# Shaping a nanobody against a CS domain-containing protein

An isoleucine on one of the target's strands sits at the heart of this site, met by nonpolar nanobody side chains and flanked by charged residues. The target is a CS domain-containing protein from Digenea, and the binder is a 119-residue nanobody (VHH).

Target sequence, possibly a single domain: MASAGDAQIPNYGVDEMLKGKLRVIIAIKQLKTSTSFSVSRLIPQLKTTASNGEITFEPSDRGFFFEFVGKDDLKGKHYRMKVDGLPGLLDVRKCQCKLEDDAVHLILQKKNPSVSWLKEIGDNLPLVN

Starting nanobody: QVQLQESGGGLVQAGGSLRLSCAASGFTFGPAILGWYRQAPGKEREFVAWILYNGSTIYADSVKGRFTISRDNAKNTVYLQMNSLKPEDTAVYYCARQDDIGGDFKKYWGQGTQVTVSS

A model of the two together, with the target as the first chain:
Amino acid sequence: MASAGDAQIPNYGVDEMLKGKLRVIIAIKQLKTSTSFSVSRLIPQLKTTASNGEITFEPSDRGFFFEFVGKDDLKGKHYRMKVDGLPGLLDVRKCQCKLEDDAVHLILQKKNPSVSWLKEIGDNLPLVN
Amino acid sequence: QVQLQESGGGLVQAGGSLRLSCAASGFTFGPAILGWYRQAPGKEREFVAWILYNGSTIYADSVKGRFTISRDNAKNTVYLQMNSLKPEDTAVYYCARQDDIGGDFKKYWGQGTQVTVSS
């Protein structure tokens, strides 16, 4: 099946709906999720994971790496986004990757929450290879 | 009580156009993510288009360039303009509203409107 060299940039959108954050919504058609109960550090919580693929999300000071590698019914699907040069710094430890059927939501926490980035980036993240 | 009502479906020949509307009551559109899904007979419901609060749009590959989603907040209405229709676009089209509550997504569905594209 396809290798990493066949990765595609997914369809995505961005907004600043959540105060102090940049939200990246990535469409992955037929992405399936499963929710399980877990206990982490003696705190019960629900965890949602992709059931038909593997997701990597690695935020950095001014960008992030995202990758989806499909499994099962999405075998052969491969999406990759490498972003650098965001207008400001991220608080890396507060960035989140959240899942629902058909979508990945990347929640990018700004270190300076009062500054809007959309005027600088518009609809297009600064993608790099 | 959130209610979504689709309209504008019908029968159209391939290459034709239709405009779907979805009127909302019981809430304002505001910060919600609005979208269209479709379900063909014997298939799973699939994503067609989303429109974000700021007007940013996301399309499924199969409709990109042919379909346009838009919103009119004053009328509490979301639209789907469907151009260059193909027989494979035949489906029941559903309007959806999604509230993002810190990752606990709550989605509201309309009742659907039938679109049939004949060759």

Every structure here is predicted, and every verdict on binding is drawn from those predictions, with nothing measured. Numbering runs sequentially along each chain and follows no antibody scheme. Each mutant is compared with the parent sequence, meaning the best design so far.

## Mutant 1: A to G at position 32, I to P at position 33

Problem. In CDR1, A32 has no steady target contact, while I33 rests against the target's R23 and I25. How do glycine and proline fare?

Solution. Predicted affinity is lower, so the parent sequence stays. P33 keeps I25 but loses R23, which G32 only grazes, and binder W50 leaves target D102. Either change could disturb the backbone, since glycine loosens it and proline restricts it.

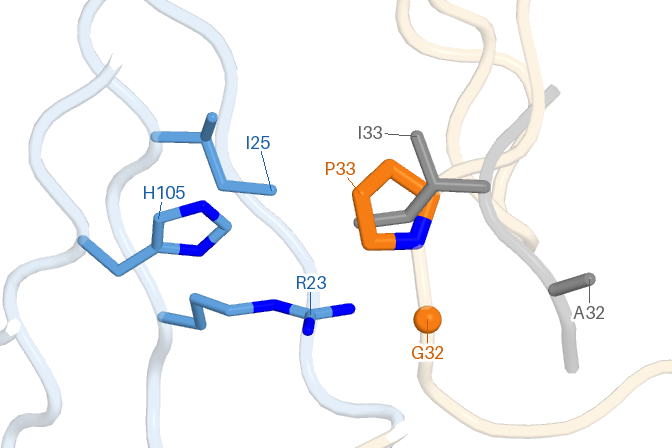
Binder A32 to G and I33 to P near target R23, I25 and H105, with old side chains gray, new ones orange and target residues blue. Dashes in these pictures mark polar contacts in a single prediction; some don't hold up in repeat predictions, and the text doesn't count them.

## Mutant 2: G to D at position 30, A to I at position 32

Problem. Neither G30 nor A32 steadily touches the target. What do larger side chains do here?

Solution. Predicted affinity rises, and this mutant becomes the parent sequence. I32 lies against target R23, and D30 brushes target M17. Binder N54 gains a hydrogen bond to the target's E16 backbone, while binder P31, F47 and L52 lose some packing. Isoleucine plausibly suits the hydrocarbon stem of arginine, but this pair cannot separate the contributions.

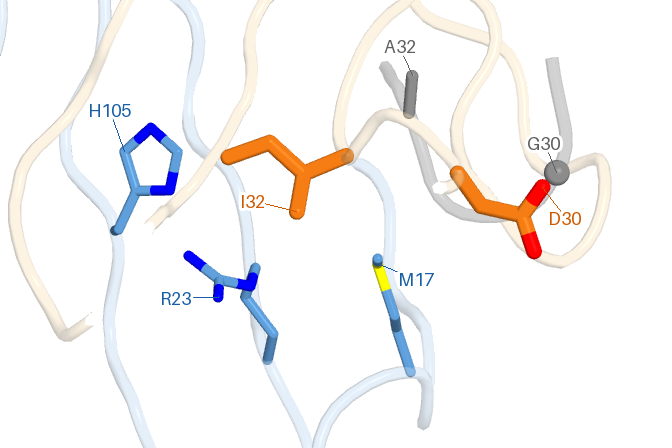
Binder G30 to D and A32 to I near target M17, R23 and H105.

## Mutant 3: D to N at position 30, G to D at position 103

Problem. D30 grazes target M17, and G103 in CDR3 grazes target K98. What if the first loses a negative charge and the second gains one?

Solution. The predicted effect is strongly negative, and both changes are dropped. Neither new residue holds a target contact, so D103 forms no steady salt bridge with K98. Losing the charge at 30 or glycine's flexibility at 103 could be responsible.

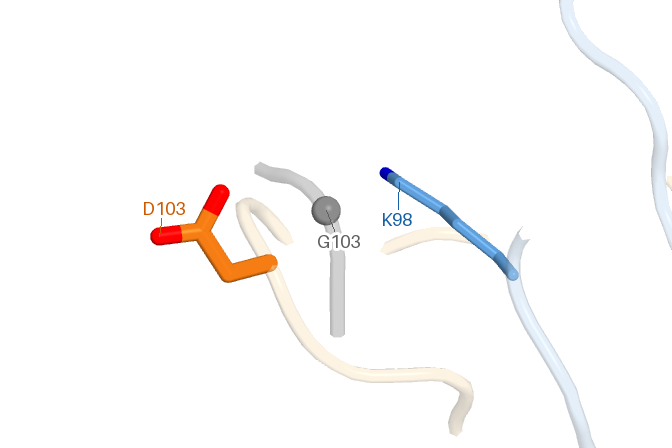
Binder G103 to D beside target K98.

## Mutant 4: Q to I at position 98

Problem. Q98 in CDR3 hydrogen-bonds to target E100. How does a nonpolar residue compare?

Solution. Predicted affinity falls, and glutamine stays. I98 touches E100 but its side chain cannot donate a hydrogen bond, probably leaving the carboxylate less well satisfied.

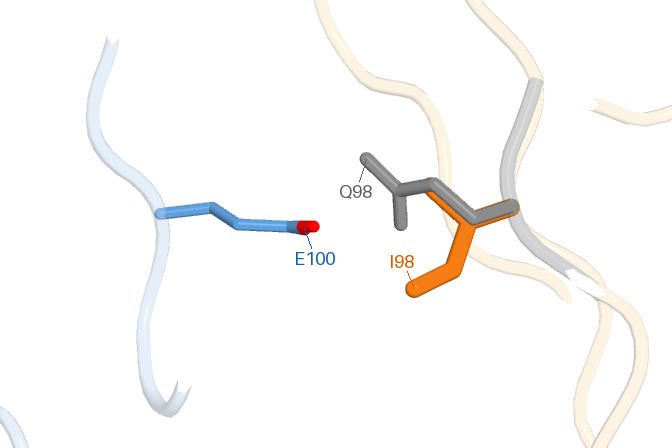
Binder Q98 to I beside target E100.

## Mutant 5: F to G at position 29

Problem. F29 in CDR1 makes no lasting contact with the target. What follows from removing its side chain?

Solution. Predicted affinity is higher, and G29 joins the parent sequence. It makes no steady contact either, but backbone hydrogen bonds appear from binder I32 to target R23 and from binder Y53 to target D15. The benefit seems indirect: glycine may let CDR1 and neighbouring CDR2 settle differently.

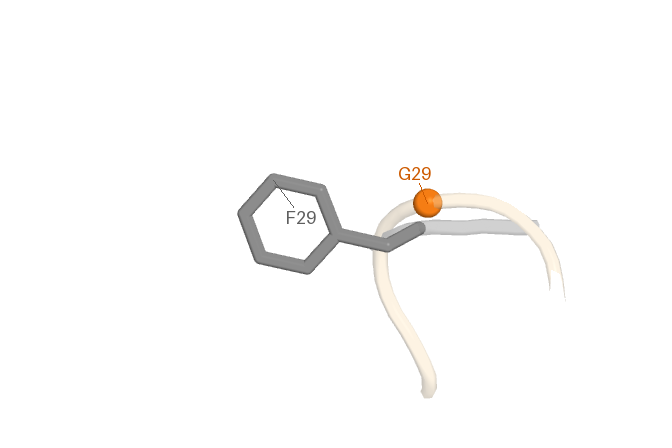
Binder F29 to G, with no target residue close enough to draw.

## Mutant 6: D to G at position 30

Problem. D30 only skims target M17. What happens when the original glycine returns?

Solution. Predicted affinity falls sharply, so D30 is retained. G30 still skims M17, but binder I32 loses its packing against M17, binder Y53 its packing against target D15, and binder R45 its backbone hydrogen bond to target Q30. Aspartate may help organize the loop, which adjacent glycines could leave too mobile.

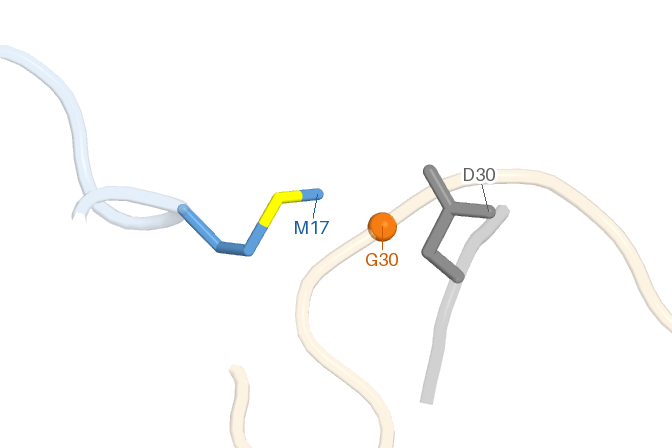
Binder D30 to G beside target M17.

## Mutant 7: N to R at position 54, S to Y at position 56

Problem. In CDR2, N54 touches target D15 and L118 and hydrogen-bonds to the E16 backbone, while S56 bonds to the target's V14 backbone. What does extra bulk do?

Solution. The predicted effect is negative, and the parent sequence stands. R54 forms a salt bridge with target D123 and bonds to the V14 and G122 backbones, while Y56 meets target G13, V14 and D123. However, binder I32 and R45 lose their backbone hydrogen bonds, and binder E46 its packing against target K29. The local gains may come at the price of a poorer fit elsewhere.

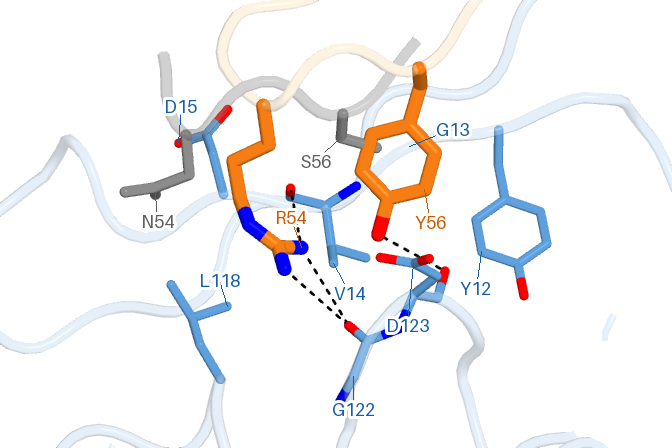
Binder N54 to R and S56 to Y near target V14, D15, L118, G122 and D123.

## Mutant 8: Y to T at position 53

Problem. Y53 in CDR2 lies against target D15 and M17, and its backbone hydrogen-bonds to D15. How does threonine compare?

Solution. Predicted affinity is far lower, and tyrosine stays. No reliable binding arrangement emerges, so new contacts are unknown. Threonine is probably too short to replace a ring against methionine.

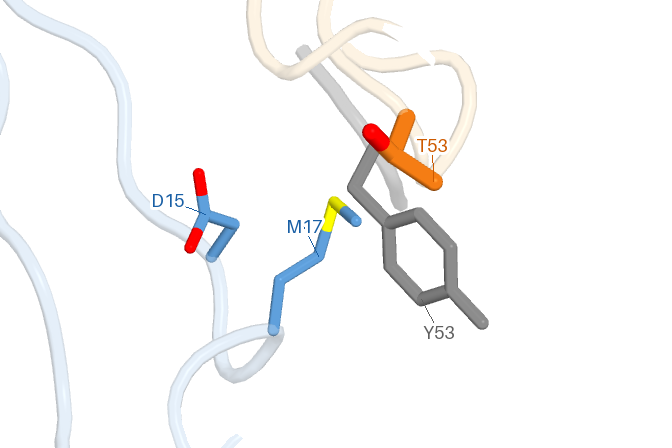
Binder Y53 to T near target D15 and M17.

## Mutant 9: D to L at position 30, F to N at position 105

Problem. D30 lightly touches target M17, while F105 in CDR3 nestles against target K98, E100 and H105. What if the first turns nonpolar and the second polar?

Solution. Predicted affinity falls steeply, and neither change is kept. The nanobody cannot be placed with confidence. Loss of the ring's packing, of aspartate's suspected role in the loop, or of both could explain this.

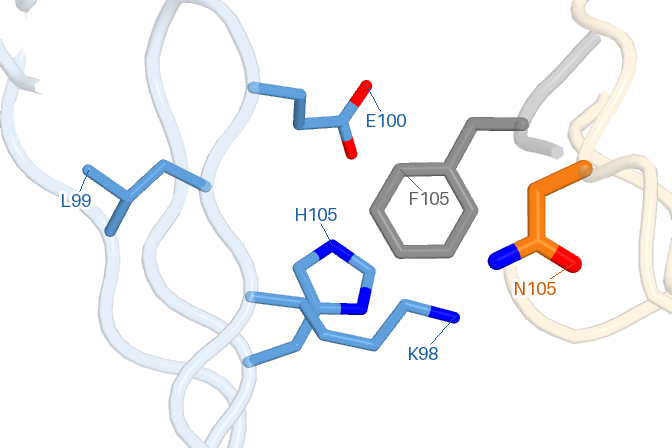
Binder F105 to N, laid onto the parent sequence's pose, near target K98, L99, E100 and H105.

## Mutant 10: Y to T at position 59

Problem. Y59 in CDR2 hydrogen-bonds to target N11 through its backbone. Does its side chain matter?

Solution. Predicted affinity is lower, so Y59 remains. T59 keeps the backbone bond, but the binder's D61 and K64 lose their bonds to N11. Binder N54 switches from target E16 to V14, and binder S56 gains a bond to target D123. Tyrosine may help position this stretch of the nanobody.

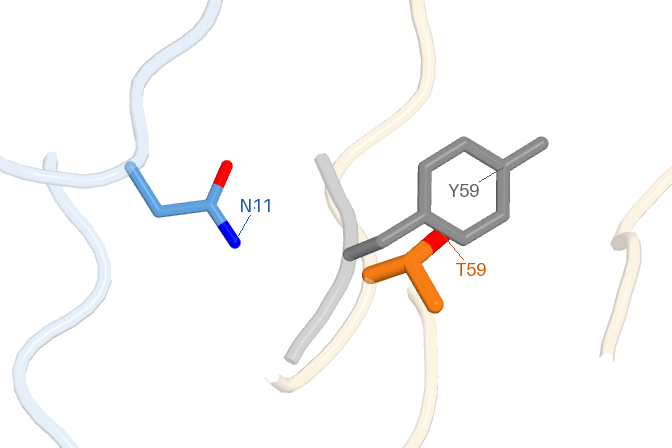
Binder Y59 to T beside target N11.

## Mutant 11: G to K at position 103

Problem. The backbone of G103 now hydrogen-bonds to target K98. What does lysine do in its place?

Solution. The predicted effect is large and negative, leaving glycine in place. The modelled complex is too uncertain to read contacts from. Lysine might repel K98, but aspartate also fared badly in mutant 3, alongside another change, so a need for glycine's small size or flexibility fits both results better.

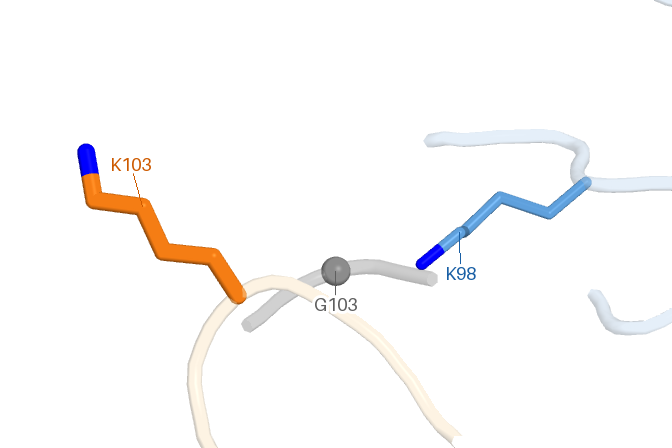
Binder G103 to K, laid onto the parent sequence's pose, beside target K98.

## Mutant 12: Y to F at position 53, F to L at position 105

Problem. Y53 contacts target D15 and M17, and F105 contacts target K98, E100 and H105. How do chemically similar replacements fare?

Solution. Predicted affinity is much lower, and the parent sequence is unchanged. F53 keeps M17 but loses D15, while L105 loses K98. Binder I32 also gives up target M17 and its backbone bond to R23, although polar contacts appear elsewhere. The hydroxyl at 53, the ring at 105 or both may matter.

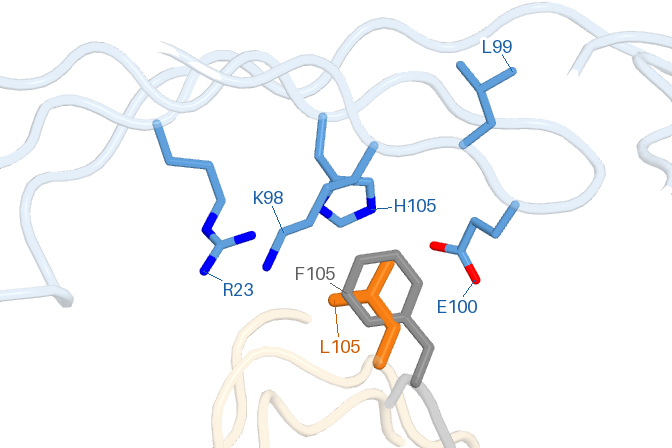
Binder F105 to L near target R23, K98, L99, E100 and H105.

## Mutant 13: S to R at position 56, Q to I at position 98

Problem. S56 hydrogen-bonds to the target's V14 backbone, and Q98 both touches and bonds to target E100. What comes of replacing them together?

Solution. Predicted affinity falls a long way, and both changes are discarded. No dependable pose is found. I98 was already unfavorable in an earlier parent sequence, and arginine may add crowding where serine fits.

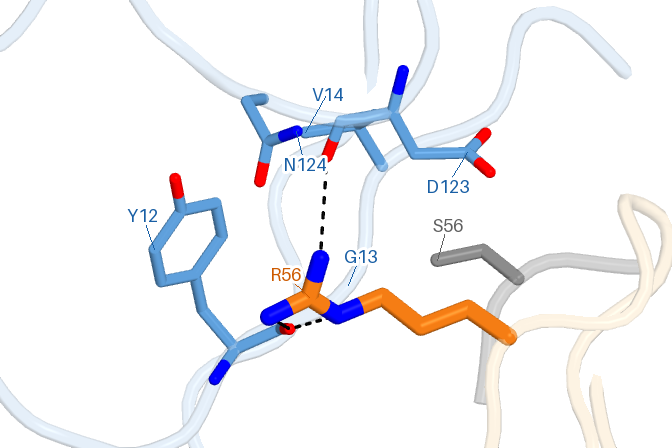
Binder S56 to R near target Y12, G13, V14, D123 and N124.

## Mutant 14: F to H at position 105

Problem. The binder's F105 sits against the target's K98, E100 and H105. How does a different ring compare?

Solution. The predicted effect is strongly negative, so phenylalanine stays. The mutant has no trustworthy placement on the target. This lone change suggests that the patch prefers a larger, nonpolar ring, consistent with the paired changes to asparagine and leucine.

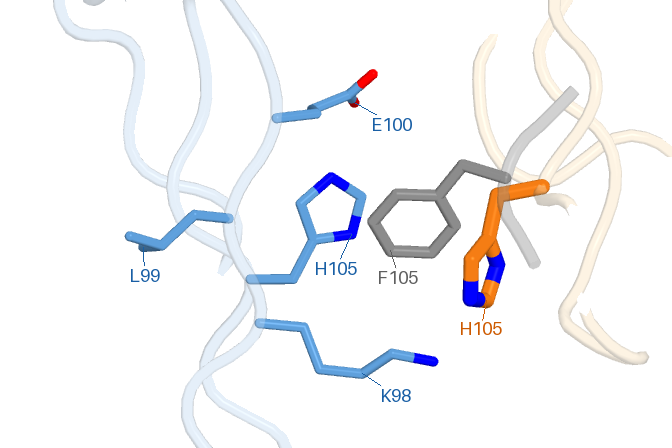
Binder F105 to H, laid onto the parent sequence's pose, near target K98, L99, E100 and H105.

## Mutant 15: L to T at position 52, I to Y at position 58

Problem. In CDR2, L52 covers target G13, V14, D15 and I25, and I58 covers target N11, Y12, G13 and I25. What if one shrinks and the other grows?

Solution. Predicted affinity is far lower, and neither change is adopted. How this mutant would sit is unresolved. Threonine may cover I25 poorly, or tyrosine may crowd the strand around G13.

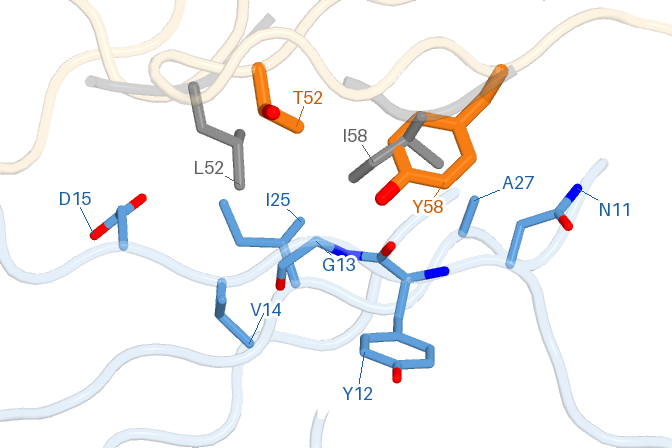
Binder L52 to T and I58 to Y near target N11 through D15, I25 and A27.

## What this target wants from a binder

The best design is mutant 5, carrying F to G at position 29, G to D at position 30 and A to I at position 32. Its predicted affinity is far higher than the starting nanobody's, and its interface is modelled with confidence.

Final sequence: QVQLQESGGGLVQAGGSLRLSCAASGFTGDPIILGWYRQAPGKEREFVAWILYNGSTIYADSVKGRFTISRDNAKNTVYLQMNSLKPEDTAVYYCARQDDIGGDFKKYWGQGTQVTVSS

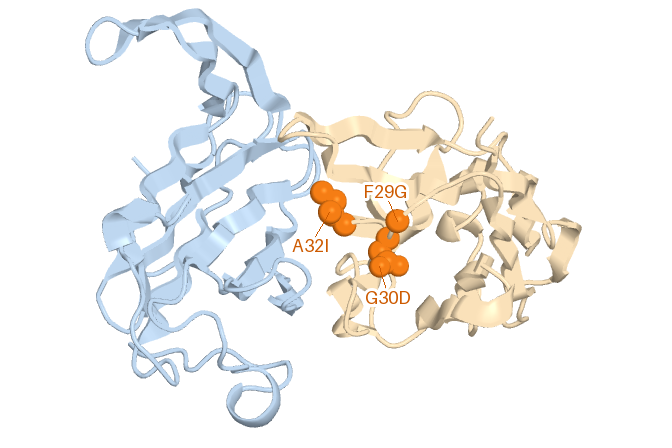
The whole final complex, with the target pale blue, the binder pale orange and side chains that differ from the start as orange spheres.

The predictions favor a nonpolar centre, with binder I33, F47, W50, L52 and I58 covering the surface around target I25 and A27. Beside it, they favor isoleucine at 32 against target M17 and R23, tyrosine at 53 against D15 and M17, and phenylalanine at 105 against K98, E100 and H105.

At the rim, they favor compact polar residues at 54 and 56 for the target's backbone, and a hydrogen-bonding glutamine at 98 for target E100. Modelled salt bridges join binder E44, E46, D100 and K107 to target K32, K29, K98 and E100 respectively, though no mutant changes those positions.

The predictions also favor binder G29, D30, Y59 and G103, which probably act through loop shape. They disfavor replacing the rings at 53 and 105, giving position 103 a charged side chain, and enlarging 54 and 56 together, even when that creates new contacts.